Scientist: The target is a GNAT family acetyltransferase from Bacillota: MTERIIDEELKLIPYYRNDEASLPWYQDLDVCKQVDNRDEPYDLDLLHAMYDYLSSHGDCYYIEYKGTLVGDVSLRDNAEVAIVVCKEYQNQHIGRRCVEDMLKLAKEKGMDTVKANIYSFNGQSRRMFEAVGFKKIDEEWYEYQSR

The starting nanobody, numbered sequentially along its chain, is: QVQLVETGGGLVQPGGSLRLSCTASGFTFSRYAMNWVRQAPGKGLEWLSGIEYGDGETYYADSVKGRFTISRDNAKNTLYLQMNSLQPDDTAVYFCAKQRPSKVVIFGSLSALDYWGQGTQVTVSS

Modelled complex:
């Protein structure tokens, strides 16, 4: 995997072990609830298990915005996309731009449909994915059809 | 509401075989990973096997690898466990369980399972 350059301010860095940057994102209980419907923070074992799976079953990136790691985005081999942007950097269209780049990556891989699992209580994420062009196809599932 | 109903348990002799079924309703079965777990008398829960949605990749605990086979039929909303070469210490209640949608995909973690069936008893005895 190589870096993906989205624009002058935003790029995707292939996953590497960086617990100092990434663990705090998953210590935020709102993030844990939104991403996994969990009421407990991640510990290091859980964090490593997540990244090991995402890296071995797809493409996993850190999001670098203006030189700072602010979250992660992944595209699984089954065409499932997932994203976390830390609270401080939300509402700057970072999530949208990263998901749009994952759609480009999916097209490069010949994936005709990209899907996301988004819990019903995560309205912010649902609005962002709809703005990208995903459609709700089940209670917790959204899909984007590549042309 | 999610429901999982296991069937196919019973009494079998050592060395025998048994096929468990789990019929699912209340969710879109084909979009979720599914698992088998057992609880032997006086013991804790033991994860046995999982199967992904999509390409159907399968995973097994070392204690059952080579003897048990997990499969699914998405058209029938049914999960299966084929158990061969059964031994007395395979005696347990066997549960079907639905995997929670999560960024963390860990087969072998009981905390990843959000809905469980009532279980079916398997007894291996001569």
């Amino acid at each position: 995997m190589t870096e993906r350059i989205i624009d002058e301010e935003l790029k995707l860095i292939p996953y590497y072990r960086n617990d100092e940057a990434s663990l705090p994102w998953y210590q935020d209980l709102d993030v844990c609830k939104q991403v996994d419907n969990r009421d407990e923070p991640y510990d290091l074992d859980l964090l490593h298990a997540m990244y090991d799976y995402l890296s071995s079953h797809g493409d996993c990136y850190y999001i670098e915005y203006k030189g700072t790691l602010v979250g992660d985005v992944s595209l699984r081999d089954n065409a499932e996309v997932a994203i976390v942007v830390c609270k401080e950097y939300q509402n700057q269209h970072i999530g949208r731009r990263c998901v749009e780049d994952m759609l480009k990556l999916a097209k490069e891989k010949g994936m005709d449909t990209v899907k996301a699992n988004i819990y019903s209580f995560n309205g912010q994420s649902r609005r962002m994915f709809e703005a990208v062009g995903f459609k709700k196809i089940d209670e917790e599932w959204y899909e984007y059809q590549s042309r | 509401q999610v429901q999982l109903v296991e069937t196919g348990g019973g009494l079998v002799q050592p060395g025998g075989s048994l096929r468990l079924s789990c019929t699912a309703s209340g969710f879109t079965f084909s979009r979720y990973a599914m698992n088998w777990v057992r609880q032997a008398p006086g013991k804790g829960l033991e994860w046995l096997s999982g199967i992904e949605y999509g390409d159907g990749e399968t995973y097994y605990a070392d204690s059952v690898k080579g003897r048990f086979t997990i499969s699914r039929d998405n058209a029938k909303n049914t999960l299966y466990l084929q158990m061969n070469s059964l031994q007395p210490d395979d005696t347990a209640v066997y549960f079907c369980a639905k995997q929670r949608p999560s960024k963390v995909v860990i087969f072998g973690s009981l905390s990843a399972l959000d809905y469980w069936g009532q279980g079916t008893q398997v007894t291996v005895s001569s």

All structures and outcomes here are computed predictions about the interface, not measurements.

What does the binder mutation Val104Gly do to complex formation?

Colleague: Complex formation is predicted to be favoured. Val104, in CDR3, rests against the target's Tyr42, Leu46 and Met50, whereas glycine only grazes the target's Tyr53 and Leu54. Binder Pro101 gains packing against target Tyr119, although binder Ser102 loses its hydrogen bonds and binder Arg31 its salt bridge to target Glu143. Removing the branched side chain may let the loop settle more comfortably. This mutant becomes the incumbent, the design that subsequent mutations build on.

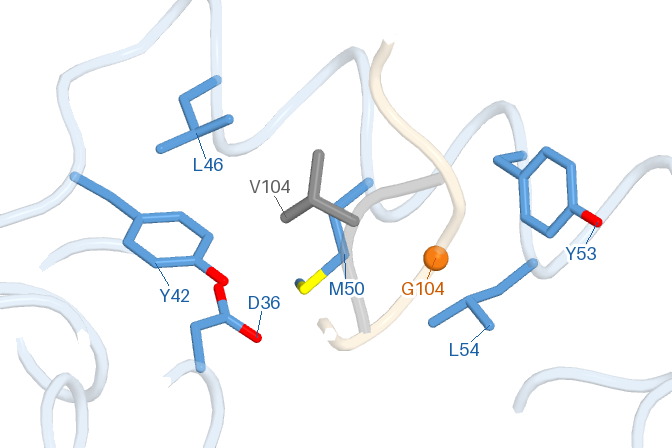
Val104Gly, with the old side chain gray, the new residue orange, and target residues including Tyr42, Leu46 and Met50 blue. The close-ups each come from a single predicted structure, whose polar contacts are dashed; some don't hold up in repeat predictions, and the text doesn't count them.

Scientist: Tell me if Arg100Tyr with Lys103His compromises binding.

Colleague: Yes, predicted binding is severely compromised. In the incumbent's CDR3, Arg100 hydrogen-bonds to the backbone of target Asp36. Binder Lys103 lies against the target's Val35, Met50, Leu54 and Ala82, with a hydrogen bond to its Tyr26 and a salt bridge to its Asp72. The mutant cannot be placed reliably. Histidine, shorter and mostly neutral, probably cannot do lysine's job, but either mutation could be responsible.

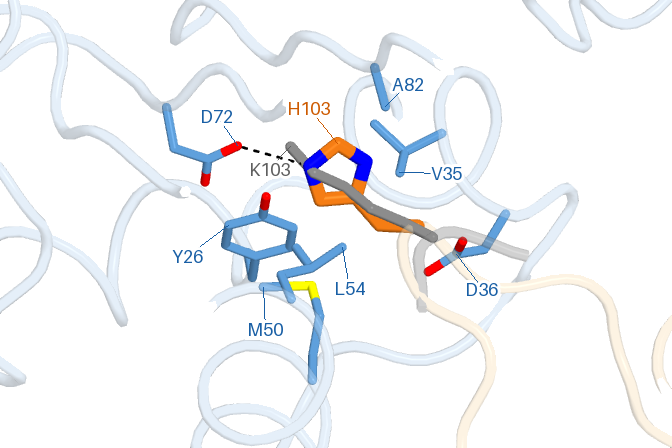
Lys103His with target residues including Tyr26, Asp36, Met50 and Asp72.

Scientist: How do Glu52Trp and Val105Ile alter the way the binder recognises the target?

Colleague: Recognition is predicted to worsen. In CDR2, tryptophan keeps glutamate's hydrogen bond and packing with target Tyr53. In CDR3, Val105 also leans on that ring, but isoleucine lies against target Asp36 instead. New hydrogen bonds from neighbouring binder residues suggest that the loop shifts. Trading an aromatic partner for a charged one may suit a nonpolar side chain poorly, though the mutations' effects can't be separated.

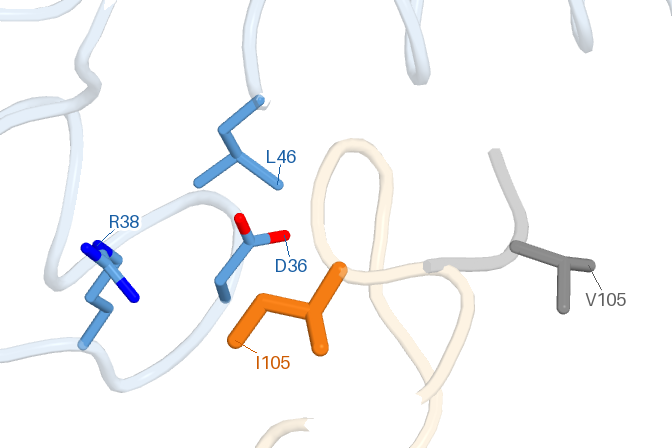
Val105Ile, with the old binder laid onto the new pose, near target Asp36, Arg38 and Leu46.

Scientist: Is the Gly104Ala mutant a stronger binder?

Colleague: No, it is predicted to bind about as well. The added methyl group meets the target's Met50, Tyr53 and Leu54, where glycine makes little contact, and binder Ile106 picks up target Ala49. There seems to be room for a small side chain, but no clear reward. The incumbent keeps glycine.

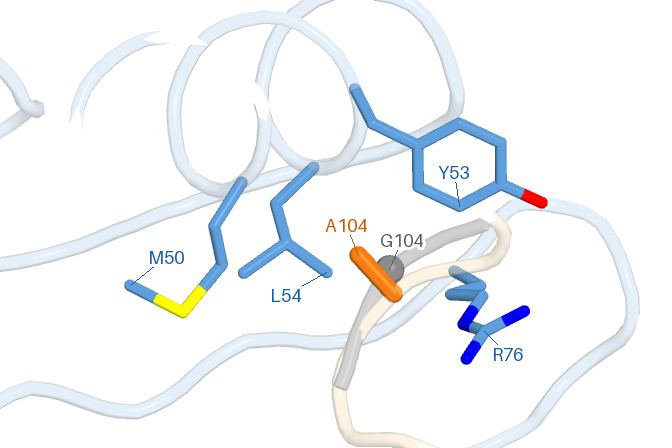
Gly104Ala beside target Met50, Tyr53, Leu54 and Arg76.

Scientist: With Arg31Asn and Tyr53Asn, does the binder still hold onto the target as well as before?

Colleague: Yes, and it is predicted to hold on better. In CDR1, Asn31 stays against target Trp141 but gives up arginine's salt bridge to target Asp138. In CDR2, the binder's own Tyr53 hydrogen-bonds to the target's Arg76, Asn78 and Glu80, which asparagine only brushes. Binder Ile106 gains packing against target Ala49, but the changes are mostly losses and don't readily explain the improvement. Both mutations join the incumbent.

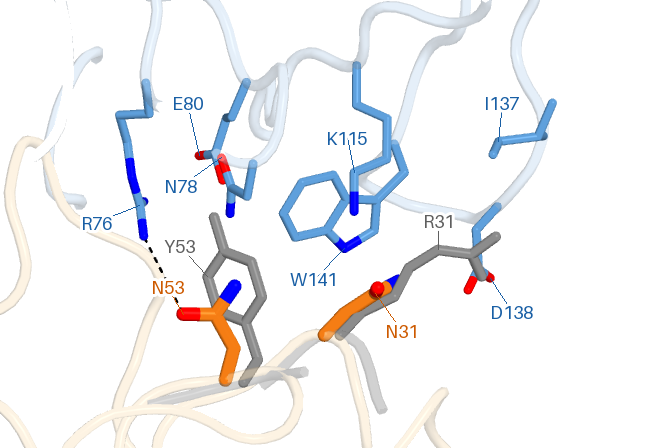
Tyr53Asn and Arg31Asn with target residues including Arg76, Asn78, Glu80, Asp138 and Trp141.

Scientist: Predict the outcome of Glu52Tyr with Arg100Lys on complex formation.

Colleague: Complex formation is predicted to be strongly disfavoured. Binder Tyr52 still touches target Tyr53, but its hydrogen bond goes to target Arg76 instead. Binder Lys100 bonds to the backbone of target Asn37, where arginine uses that of Asp36. These exchanges hardly account for so large a drop. Losing the acid at binder position 52 may matter, but this pair doesn't isolate it.

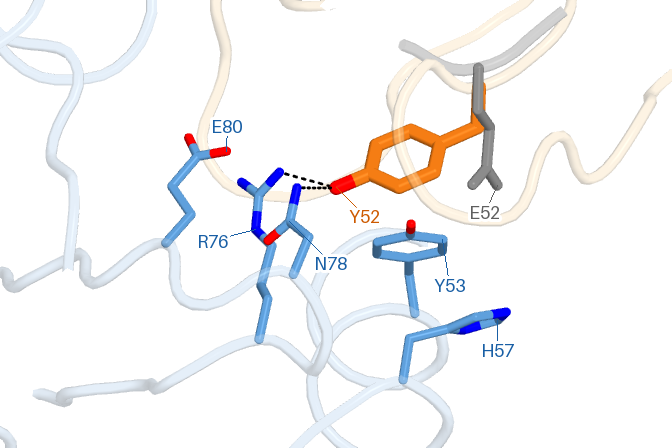
Glu52Tyr with target residues including Tyr53, His57 and Arg76.

Scientist: Tell me if Lys103Asp compromises binding.

Colleague: Yes, binding is expected to suffer badly, and no dependable bound arrangement emerges. Lysine's long hydrocarbon stem suits the nonpolar patch around target Met50 and Leu54, while its positive tip pairs with target Asp72. Aspartate is short and would bring a negative charge towards that acid. Because this mutation comes alone, it points directly to binder Lys103 as an anchor, probably through both reach and charge.

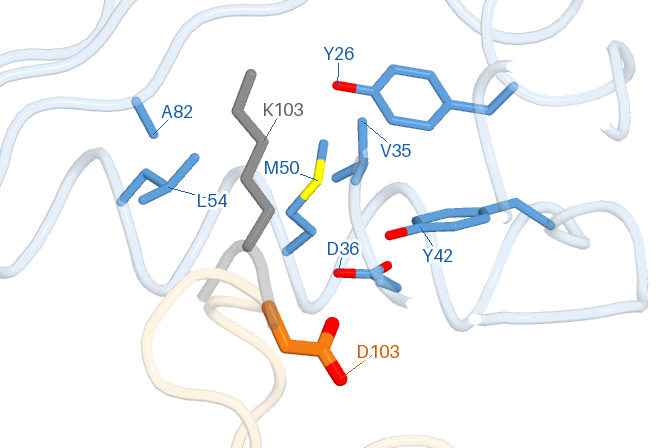
Lys103Asp with target residues including Tyr26, Val35, Met50 and Leu54.

Scientist: How do Glu52Asp and Gly104Asp alter recognition?

Colleague: Modelled recognition worsens. Binder Asp52 retains the contacts with target Tyr53 and adds a salt bridge to target Arg76. Binder Asp104 fills space that glycine leaves open, against the target's Leu46 and Met50 and close to its Asp36. A carboxylate beside nonpolar residues and another acid is a plausible cost, although shortening binder residue 52 could contribute.

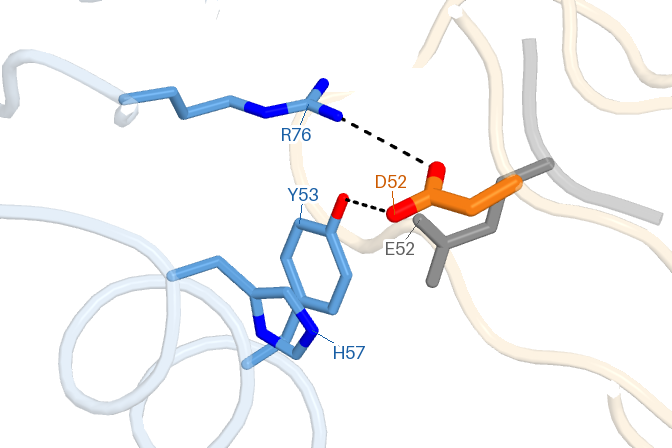
Glu52Asp beside target Tyr53, His57 and Arg76.

Scientist: Is the Tyr32His mutant a stronger binder?

Colleague: No, it's predicted to be weaker. Tyr32, in CDR1, hydrogen-bonds to the target's Glu140 and Trp141 and rests against the tryptophan. Histidine preserves the Trp141 contacts but loses the bond to Glu140, presumably because it cannot reach as far as tyrosine's hydroxyl. A new backbone hydrogen bond from binder Ser102 to target Arg76 doesn't make up the difference.

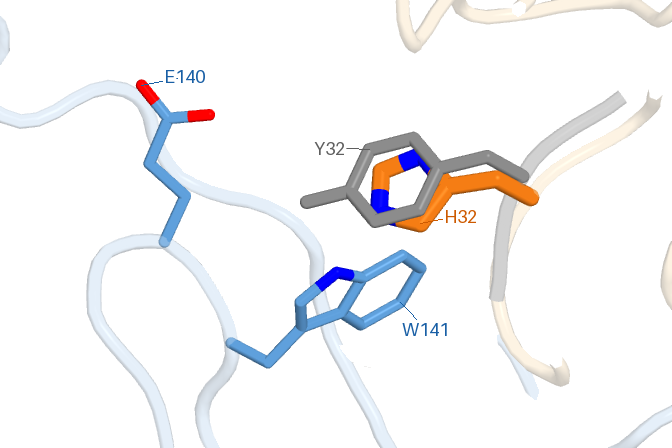
Tyr32His beside target Glu140 and Trp141.

Scientist: Does the Tyr32Phe mutant hold on as well as the incumbent?

Colleague: No, it is predicted to hold on far less well. Phenylalanine keeps the ring but lacks the hydroxyl, so its side chain cannot form tyrosine's hydrogen bonds to target Glu140 and Trp141. Its placement is too uncertain for new contacts to be read. Alongside the milder loss with histidine, which keeps some hydrogen bonding, this suggests that a ring alone is insufficient here.

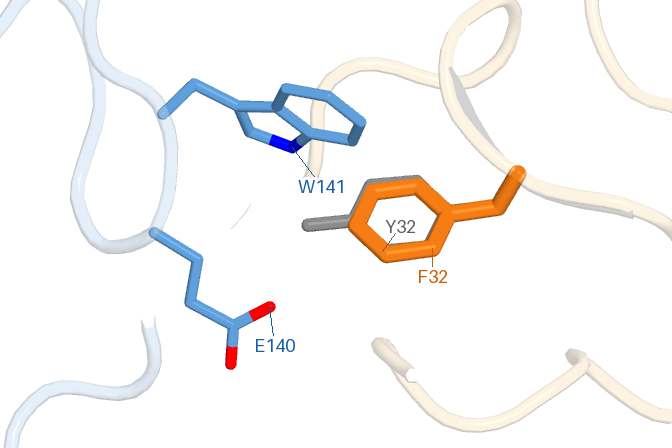
Tyr32Phe, laid onto the earlier design's pose, beside target Glu140 and Trp141.

Scientist: What do you predict for complex formation with Asn53Ser?

Colleague: It is predicted to be essentially unaffected. Binder Asn53 only skims the target's Arg76, Asn78 and Glu80, and serine just reaches Asn78. With so little contact at stake, one small polar residue apparently serves as well as the other. Asparagine stays.

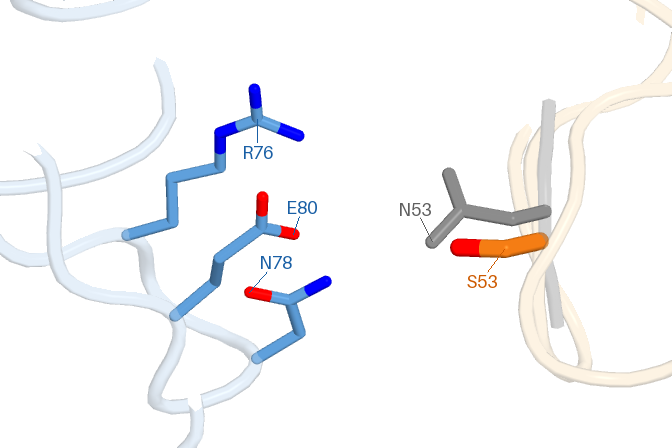
Asn53Ser near target Arg76, Asn78 and Glu80.

Scientist: Tell me whether Pro101Thr with Gly104Leu compromises binding.

Colleague: Yes, predicted binding falls sharply, with no trustworthy placement of the binder. The incumbent's Pro101 sits against the target's Asn117 and Tyr119, and its backbone hydrogen-bonds to that tyrosine. Threonine may relax a CDR3 shape that proline holds, while leucine may crowd the spot glycine occupies. Either or both could cause the loss.

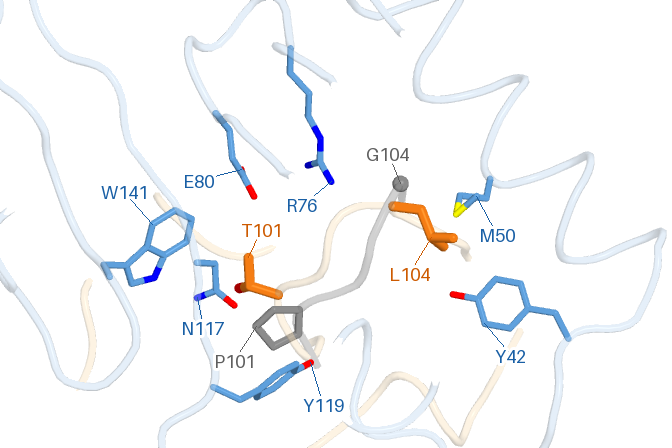
Pro101Thr and Gly104Leu with target residues including Tyr42, Met50, Asn117 and Tyr119.

Scientist: How does Glu52Asn change the way the target is recognised?

Colleague: Recognition is predicted to become much worse. Asparagine keeps the hydrogen bond to target Tyr53 but loses glutamate's packing against it. Binder Ile106 also leaves target Ala49, though binder Ser102 gains a backbone bond to target Arg76. Glutamate's combination of length and charge may be what counts, which would also fit the paired mutants carrying tryptophan, tyrosine or aspartate here.

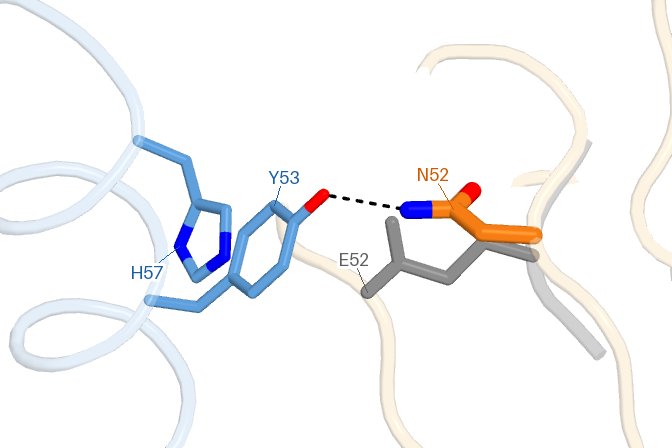
Glu52Asn beside target Tyr53 and His57.

Scientist: Is the mutant with Asn31Leu and Arg100Lys a stronger binder?

Colleague: Yes, it is predicted to be stronger, and it becomes the incumbent. Binder Asn31 contacts only target Trp141, whereas leucine spreads across the target's Lys115, Asp138 and Trp141. At binder position 100, the hydrogen bond moves from the backbone of target Asp36 to that of Asn37, and binder Asn53 gains one to target Glu80. Leucine's broader packing is a plausible benefit, but the gain belongs to the pair. Lys100 is evidently acceptable here, which casts more suspicion on Glu52Tyr in its earlier pairing.

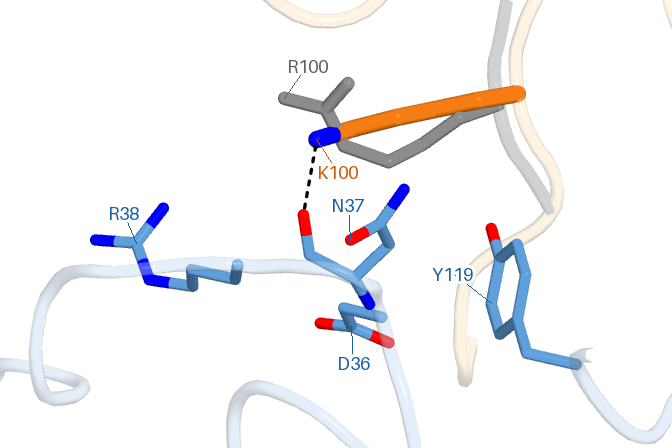
Arg100Lys with target Asp36, Asn37, Arg38 and Tyr119.

Scientist: Does the Ala112Phe mutant still hold onto the target as well?

Colleague: Yes, about as well, by prediction. Ala112, in CDR3, has no consistent contact with the target. Phenylalanine reaches target Leu46, and binder Lys100 adds a hydrogen bond to the backbone of target Asp36. The extra contacts bring no clear advantage, so alanine is retained.

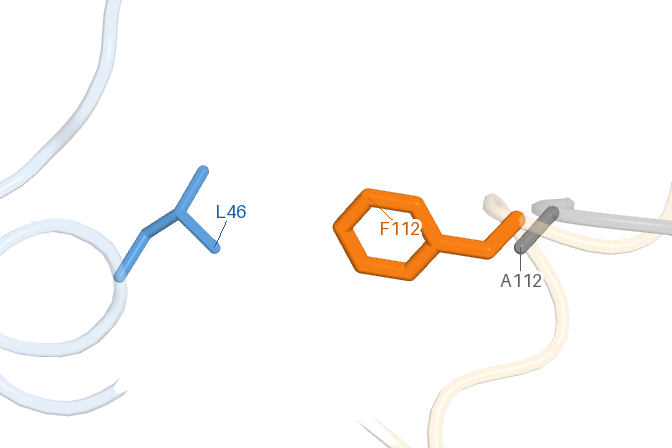
Ala112Phe beside target Leu46.

Scientist: Predict how Gly104Val with Ile106Trp affects complex formation.

Colleague: It is predicted to be heavily disfavoured. Valine again meets the target's Tyr42, Leu46 and Met50, and tryptophan covers target Leu46 as well as isoleucine's partner, Ala49. Elsewhere, however, the binder's Tyr32 and Lys100 lose their hydrogen bonds to target Glu140 and Asn37, respectively, and its Pro101 stops packing against target Tyr119. The combined bulk may push the binder out of its seat, gaining local contact at the expense of the wider interface.

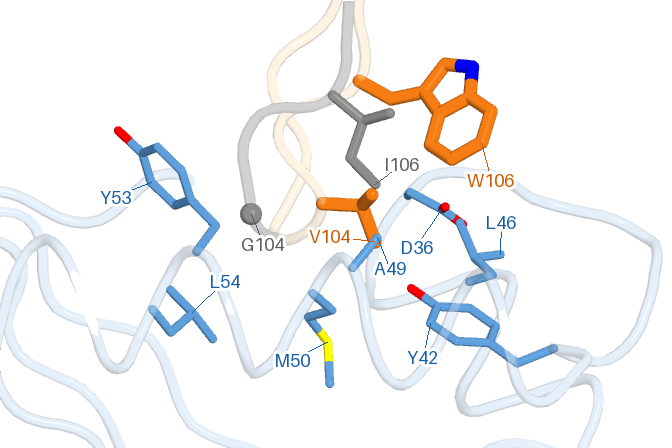
Gly104Val and Ile106Trp with target residues including Tyr42, Leu46, Ala49 and Met50.

Scientist: Tell me if Leu31Gln compromises binding.

Colleague: Yes, predicted binding is weakened. Glutamine touches and hydrogen-bonds to target Trp141, but forfeits leucine's packing against target Lys115 and Asp138. Binder Asn53 also loses its bond to target Glu80. This single mutation suggests that broad nonpolar contact is worth more here than an added hydrogen bond, and leucine stays.

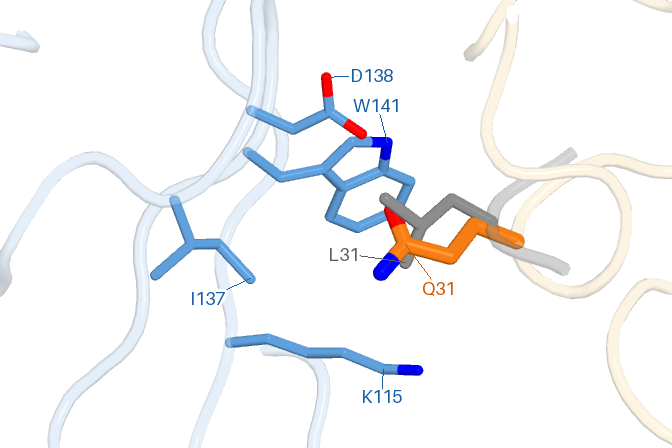
Leu31Gln with target Lys115, Ile137, Asp138 and Trp141.

Scientist: Which design is best overall?

Colleague: The incumbent, with Arg31Leu, Tyr53Asn, Arg100Lys and Val104Gly relative to the start. It is predicted to bind far better than the starting nanobody, and its interface is modelled with confidence.

Its sequence is: QVQLVETGGGLVQPGGSLRLSCTASGFTFSLYAMNWVRQAPGKGLEWLSGIENGDGETYYADSVKGRFTISRDNAKNTLYLQMNSLQPDDTAVYFCAKQKPSKGVIFGSLSALDYWGQGTQVTVSS

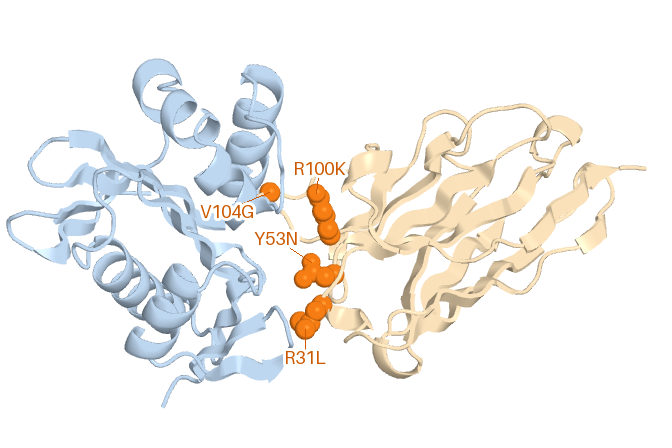
The whole final complex, with the target pale blue, the binder pale orange, and side chains that differ from the start as orange spheres.

Scientist: What does this target want from a binder?

Colleague: The predictions favour a long, positive lysine at binder position 103, reaching past nonpolar residues to target Asp72. They favour tyrosine at binder position 32, hydrogen-bonding to target Glu140 and Trp141, with a nonpolar leucine beside it at 31. Glutamate suits binder position 52, where in the final design it engages target Tyr53 and forms a salt bridge with target Arg76.

The binder's Pro101, Val105 and Ile106 supply further packing, though their replacements appear only in pairs, so their individual importance is less certain. Binder position 104 does best with glycine or alanine, 53 accepts a small polar residue, and 100 accommodates lysine or arginine, bonded to the target's backbone.

The predictions argue against reversing the binder's charge at 103, removing the hydroxyl at 32, replacing the glutamate at 52, or putting bulk or an acid at 104. They favour keeping those anchors seated over adding contacts for their own sake.